# A helical minibinder against a UPF0175 family protein

The binder covered a mostly helical surface of a UPF0175 family protein from Methanosarcinales. This surface ran from a patch of tryptophan, leucine and methionine, across a loop bearing histidine and tyrosine, to a C-terminal stretch of nonpolar and acidic residues.

Target sequence: METVTTRLSENEISKLDWLARFHHTNRSQILRKVIDEGLEEELIEQALHLYQNGEITLWKAAELAEKSLSRMMDEAHKRKIPHQYSVDDFLQDMETLERVE

Starting binder: SNYYKFSKKLGKKKSLILLILLRLAESIVYPRYEEMKEENEGNEEADEEISKKVDEMMKGEEKQAIEIVESLQ

This is the structural model for those sequences.
């Protein structure tokens, strides 16, 4: 475990302290929880962005976000990201493959 | 899965073939996942079983795709 420091605004500190009182814990515990949840969400969003752009499969997106494939299918569904592999996509891939030699 | 590690060891053409095969596998598995979720809507116990089955299906598809690519000249 390593120490990382940063500066937070007065508004951010106020929110952390309010949540700490609400959950009967301390500022440090709330901060750690928020950071862990924020990192999880950011990893999911970035992995799904790559998937939506056709750069990776959904299974690779799950690996990058450290989630199961089924969880990532649920996350894609919630964000209304459609399945990213149509017949036209396949035909384009086959054409591209013909040019790679 | 070790998909990205394996794909880095391949040439450009084999890497593209692997990607295509996995995309095809997902196009089969994803609609099946959606069907199972709809048939069991609201059943949390079924959610775990469906998740496990989908992961197993994709592991099988990945294994087959890697074997195909490894067999290419």
């Amino acid at each position: 475990m390593e120490t990382v420091t940063t500066r937070l605004s007065e508004n951010e500190i106020s929110k952390l302290d309010w949540l700490a009182r609400f959950h009967h814990t301390n500022r440090s515990q709330i901060l750690r929880k928020v950071i862990d949840e924020g990192l999880e969400e950011e990893l999911i969003e970035q992995a799904l962005h790559l998937y939506q752009n056709g750069e990776i499969t959904l299974w690779k997106a799950a690996e990058l976000a450290e989630k199961s494939l089924s969880r990532m299918m649920d996350e894609a569904h919630k964000r209304k990201i459609p399945h990213q592999y149509s017949v036209d996509d396949f035909l384009q891939d086959m054409e591209t493959l013909e040019r790679v030699e | 899965s070790n998909y990205y590690k394996f794909s880095k060891k391949l040439g450009k053409k084999k890497s593209l073939i692997l990607l295509i095969l996995l995309r095809l596998a997902e196009s089969i598995v994803y609609p099946r996942y959606e069907e199972m979720k709809e048939e069991n809507e609201g059943n949390e116990e079924a959610d775990e079983e469906i998740s496990k089955k989908v992961d197993e299906m994709m592991k099988g598809e990945e294994k087959q795709a890697i074997e195909i690519v490894e067999s290419l000249q």

The binder's second helix lay along this surface, while its first and third helices met the target around K60, W59 and L69. All structures and effects on binding described here came from computation, not experiment. Each design was made by substituting binder residues in the template, the best design up to that point, and was compared with it.

## Design 1: L19→K and R23→K

With L19→K and R23→K in the second helix, predicted binding was improved. L19 had only grazed the target's T57, whereas both lysines rested against it. K23 also kept the arginine's contact with target Y85 and its salt bridge to D93. Lysine's flexible carbon chain and charged tip may have suited this partly polar surface, though neither substitution was tested alone. Both were carried forward.

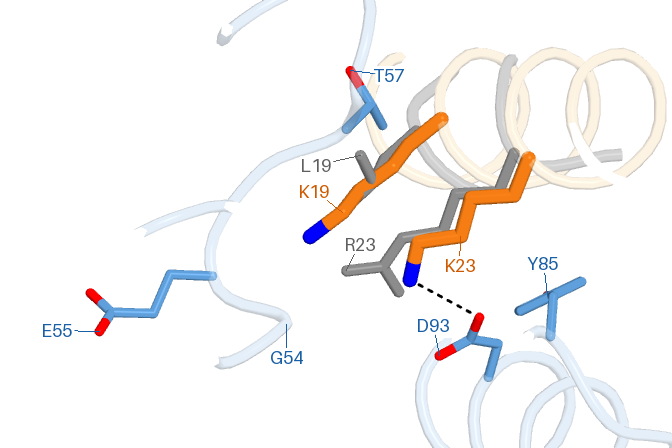
R23→K and L19→K, with old side chains in gray, new ones in orange, and target residues including T57, Y85 and D93 in blue. Only one of the repeated predictions is pictured each time, with dashes for its possible hydrogen bonds; the text follows the consensus of the predictions, so the two can differ.

## Design 2: L18→F and E67→K

The pairing of L18→F in the second helix with E67→K in the third came out ahead in the prediction. Neither position touched the target consistently, before or after. The binder's Y33 gained a contact with target H77, but the contacts offered no direct explanation. Both substitutions joined the template.

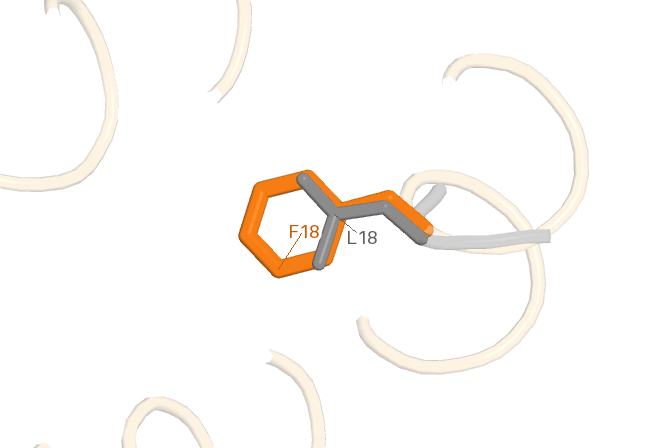
L18→F, with no target residue near enough to be drawn.

## Design 3: S1→G and E26→D

The calculation disfavored S1→G with E26→D. Position 1 had no lasting target contact in either form. In the second helix, E26 had lain against target T57, L58 and W59 and hydrogen-bonded to the L58 backbone. Aspartate still touched L58 but bonded to target Y51 instead, perhaps because it was too short to reach the backbone. The template was kept.

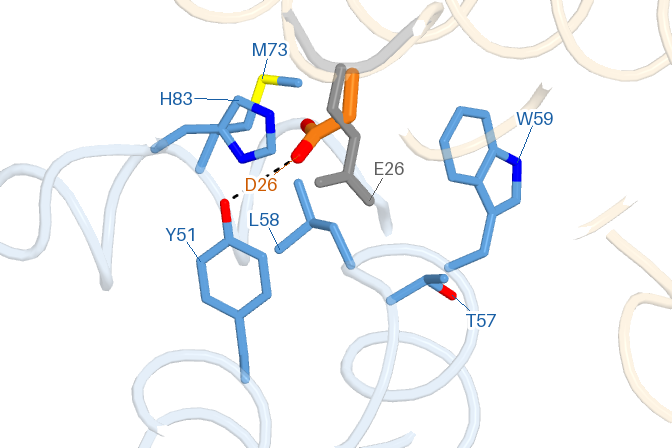
E26→D beside target Y51, T57, L58 and W59.

## Design 4: L16→Q

The design carrying L16→Q was predicted to bind much more weakly and was dropped. This second-helix leucine had packed against target T96 and L97, but glutamine retained only L97, and the binder's K12 and K13 lost target V100. A polar amide was probably a poor partner for this largely nonpolar patch.

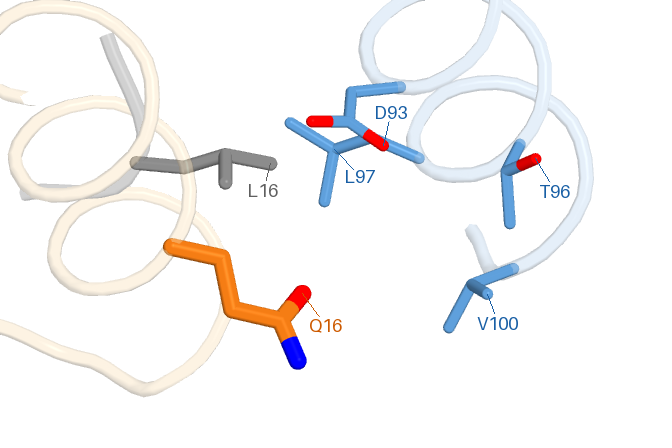
L16→Q near target T96, L97 and V100.

## Design 5: K13→Q and D55→F

K13→Q and D55→F together reduced predicted binding, and neither was kept. In the second helix, Q13 held on to target L97 but not V100. In the third, D55 had hydrogen-bonded to the backbone and side chain of target S70, whereas phenylalanine, which lacks a polar group, found no stable contact. Either loss could have mattered.

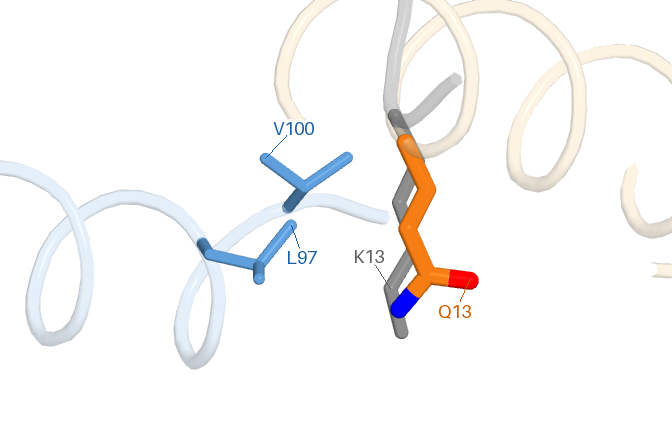
K13→Q with target L97 and V100.

## Design 6: L22→K and Y33→T

Combining L22→K and Y33→T in the second helix was strongly disfavored by the calculation. L22 had touched target W59, while Y33 had lain against target M73, D74 and H77, with a hydrogen bond to D74. The variant could not be placed reliably on the target, so its contacts were unknown. Added charge or the loss of the aromatic ring might have been responsible. The template stood.

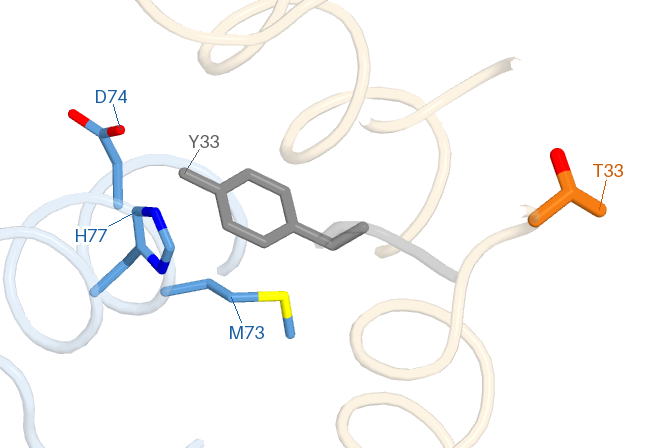
Y33→T near target M73, D74 and H77, with the variant laid onto the earlier design's pose.

## Design 7: L24→N and M58→F

L24→N with M58→F came out far behind in the prediction and was discarded. L24, in the second helix, had met the target's aromatic Y85 and F90. M58, in the third, had fitted against target W59, L69 and M73. No trustworthy arrangement of the complex emerged, so a polar asparagine among aromatics and a rigid ring replacing flexible methionine remained only possible causes.

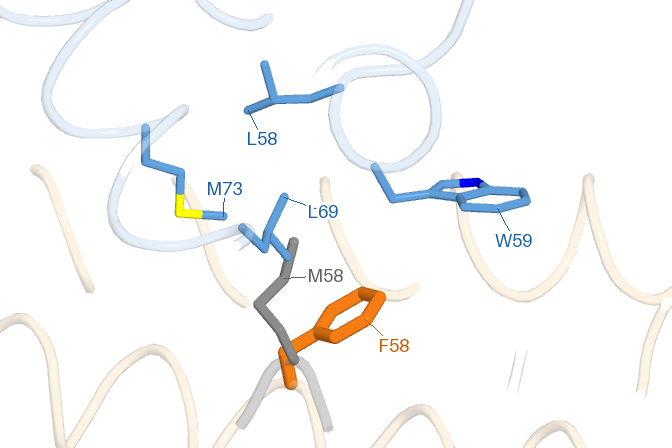
M58→F with target L58, W59, L69 and M73.

## Design 8: M58→Q

Predicted binding was reduced by M58→Q. Glutamine kept target L69 but lost W59 and M73, and the binder's A25 and E26 also stopped packing against W59. Since the two side chains are similar in length, polarity was the likelier problem here. Methionine stayed.

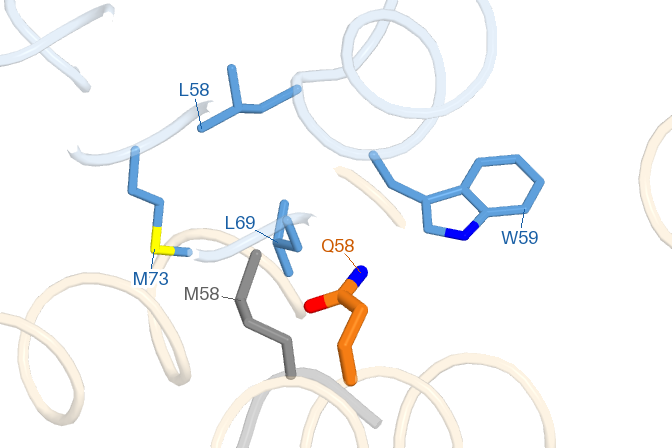
M58→Q beside target W59, L69 and M73.

## Design 9: L16→E and K23→L

With L16→E and K23→L, the binder was predicted to bind far worse. E16 lost target T96 and only brushed L97. L23 touched target T57 and Y85 but could not replace the salt bridge to D93. The pair put charge on a nonpolar patch and removed it where it had a partner, and both effects may have contributed. Neither substitution was retained.

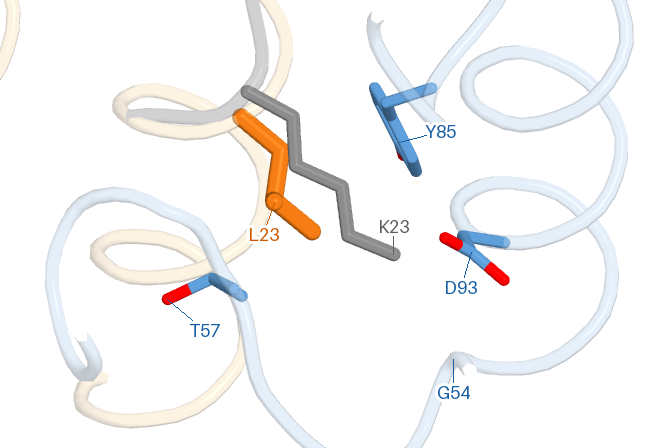
K23→L near target T57, Y85 and D93.

## Design 10: L16→I and E62→M

L16→I plus E62→M came out behind in the prediction, leaving the template as it was. I16 kept target L97 and exchanged T96 for V100. In the third helix, M62 lay against target W59 as glutamate had, although the binder's A25 and E26 lost their packing there. Isoleucine's different branching or the missing carboxylate could have been the cause.

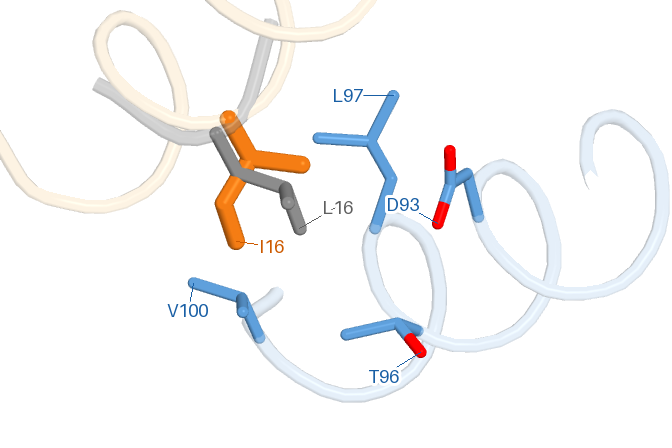
L16→I with target T96, L97 and V100.

## Design 11: S27→Q

S27→Q, in the second helix, was favored by the calculation. Serine had simply touched target H83. Glutamine hydrogen-bonded to the H83 backbone and lay along Q84 and Y85, suggesting that its length and amide suited this target loop. The binder's K19 and E26 also gained hydrogen bonds to the backbones of target G54 and W59, respectively. This design became the template.

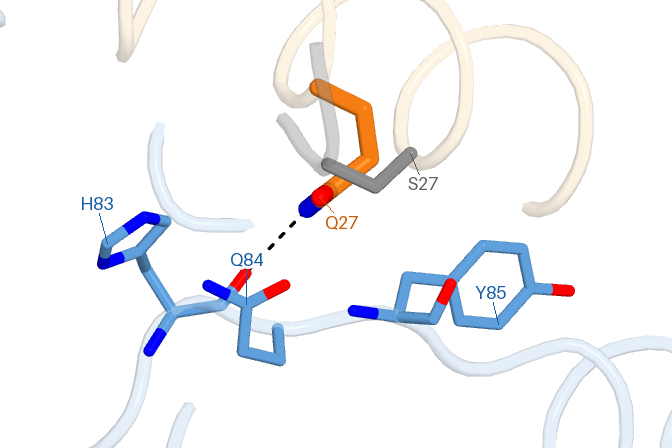
S27→Q beside target H83, Q84 and Y85.

## Design 12: Q27→L and E62→K

Predicted binding was sharply reduced by Q27→L with E62→K, and both were dropped. L27 contacted target Y85, S86 and V87 but gave up the bond to the H83 backbone. E62 had both packed against and hydrogen-bonded to target W59, whereas lysine made no persistent contact. The loss of either hydrogen bond may have been costly.

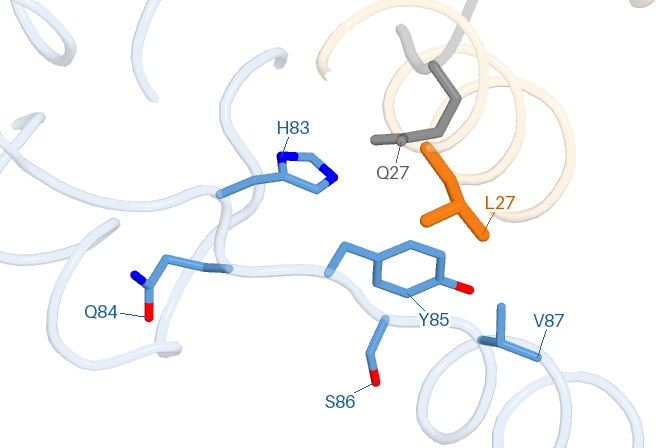
Q27→L alongside target residues H83 to V87.

## Design 13: Y33→I

The Y33→I design was predicted to bind much worse. Isoleucine preserved the contacts with target S70 and M73 and added L69, so local packing did not explain the result. However, the binder's S51, D55 and E62 lost hydrogen bonds to target S70, L69 and W59, respectively, hinting that the third helix had shifted. Tyrosine was retained.

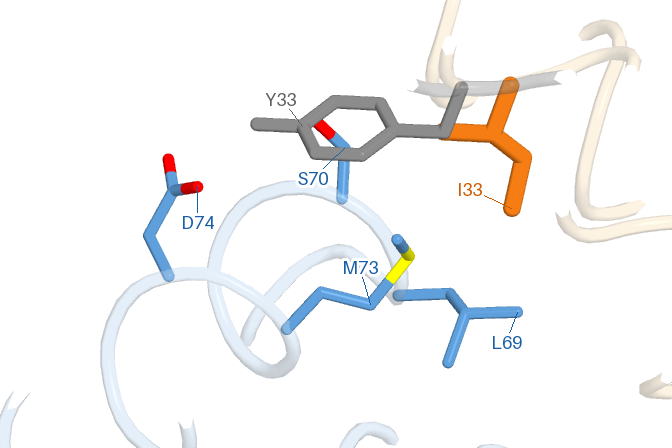
Y33→I near target L69, S70, M73 and D74.

## Design 14: K13→M and K19→H

After K13→M and K19→H, predicted binding was essentially unchanged. M13 traded a salt bridge with target E101 for contact with V100. H19 traded the hydrogen bond to the target's G54 backbone for packing against I56 and T57. New packing may have offset the lost polar interactions. The template kept both lysines.

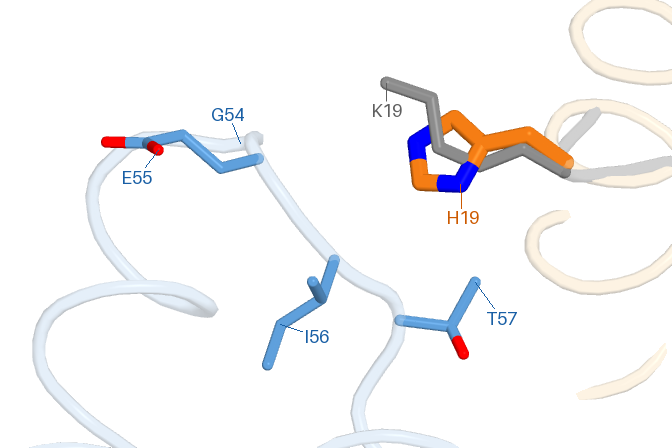
K19→H with target G54, E55, I56 and T57.

## Design 15: Q27→Y

The calculation strongly disfavored Q27→Y. Tyrosine touched target H83 and hydrogen-bonded to it through the binder's backbone, but glutamine's bond to the H83 backbone and its contacts with Q84 and Y85 were gone. The rigid ring seemed less able to follow the loop. Glutamine stayed.

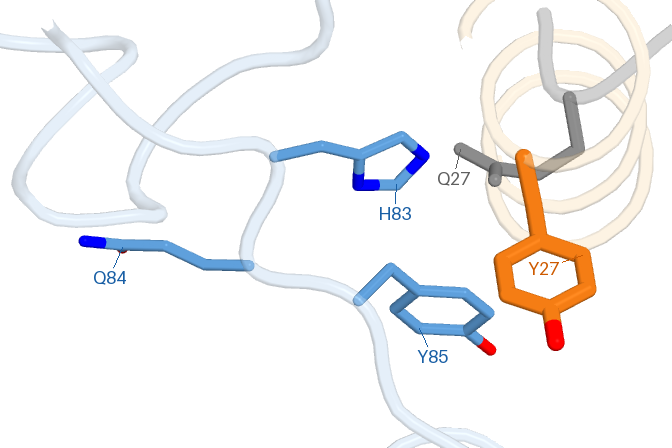
Q27→Y beside target H83, Q84 and Y85.

## Design 16: S7→I

S7→I, in the first helix, came out far behind in the prediction and was not kept. Neither side chain had a regular target contact, so the effect was presumably indirect. The binder's K19 lost its hydrogen bond to target G54, and S51 those to target S68 and S70, possibly because the bulkier residue altered how the binder's helices sat together.

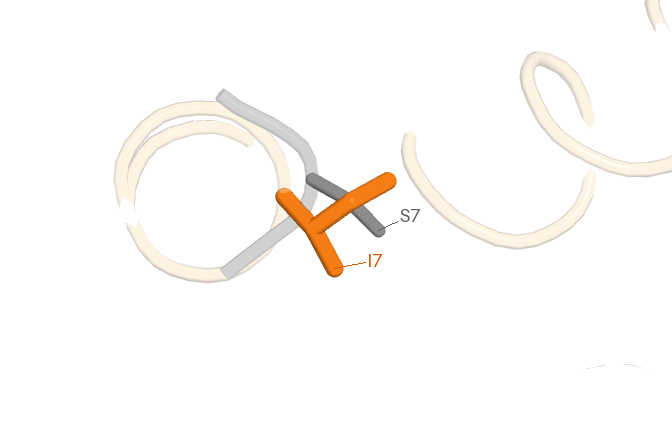
S7→I, with the old binder laid onto the new pose and no target residue near enough to be drawn.

## Design 17: E62→I

E62→I greatly reduced predicted binding and was set aside. Isoleucine still lay against target W59 but could not hydrogen-bond to it, and the binder's K59 lost contact with that tryptophan. Nonpolar contact alone appeared insufficient at this position.

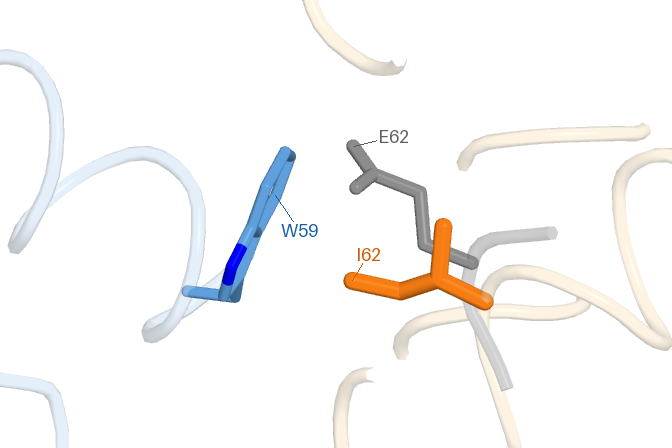
E62→I next to target W59.

## The final design and what the predictions favored

The best overall was design 11, which carried L18→F, L19→K, R23→K, S27→Q and E67→K. It was predicted to bind far more tightly than the starting binder, and its interface was modelled with confidence.

Final binder: SNYYKFSKKLGKKKSLIFKILLKLAEQIVYPRYEEMKEENEGNEEADEEISKKVDEMMKGEEKQAIKIVESLQ

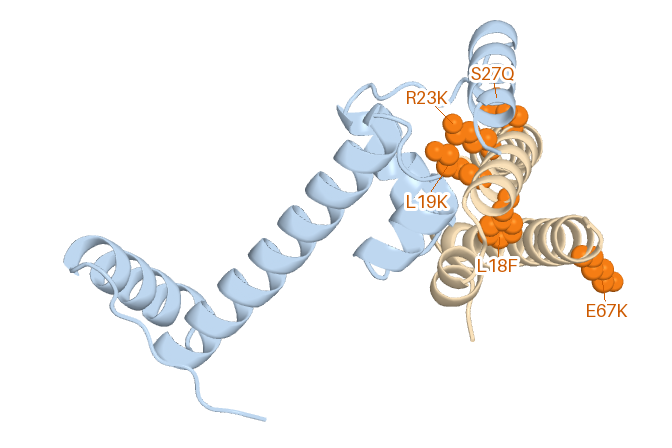
The final complex, with the target in pale blue, the binder in pale orange, and side chains that differ from the start as orange spheres.

The predictions favored nonpolar binder side chains at both ends of the site: leucine at 16 against target L97 and V100, and methionine at 58 against target W59 and L69. Tyrosine was preferred at 33, beside target M73. The binder's I20 and L24 covered target F90, although neither was tested alone.

The favored polar residues were those that reached a specific partner. These were glutamate at 26 for the target's L58 and W59 backbone, glutamine at 27 for its H83 backbone, and glutamate at 62 for W59. A positive residue at 23, opposite target D93, probably helped as well.

The calculation argued against polar residues at 16 or 58, tyrosine at 27, and isoleucine at 33 or 62. Paired substitutions also cast doubt on shortening E26 or removing the hydrogen bonding of D55. Positions away from the target needed care too, since isoleucine at 7 was strongly disfavored without making any steady contact.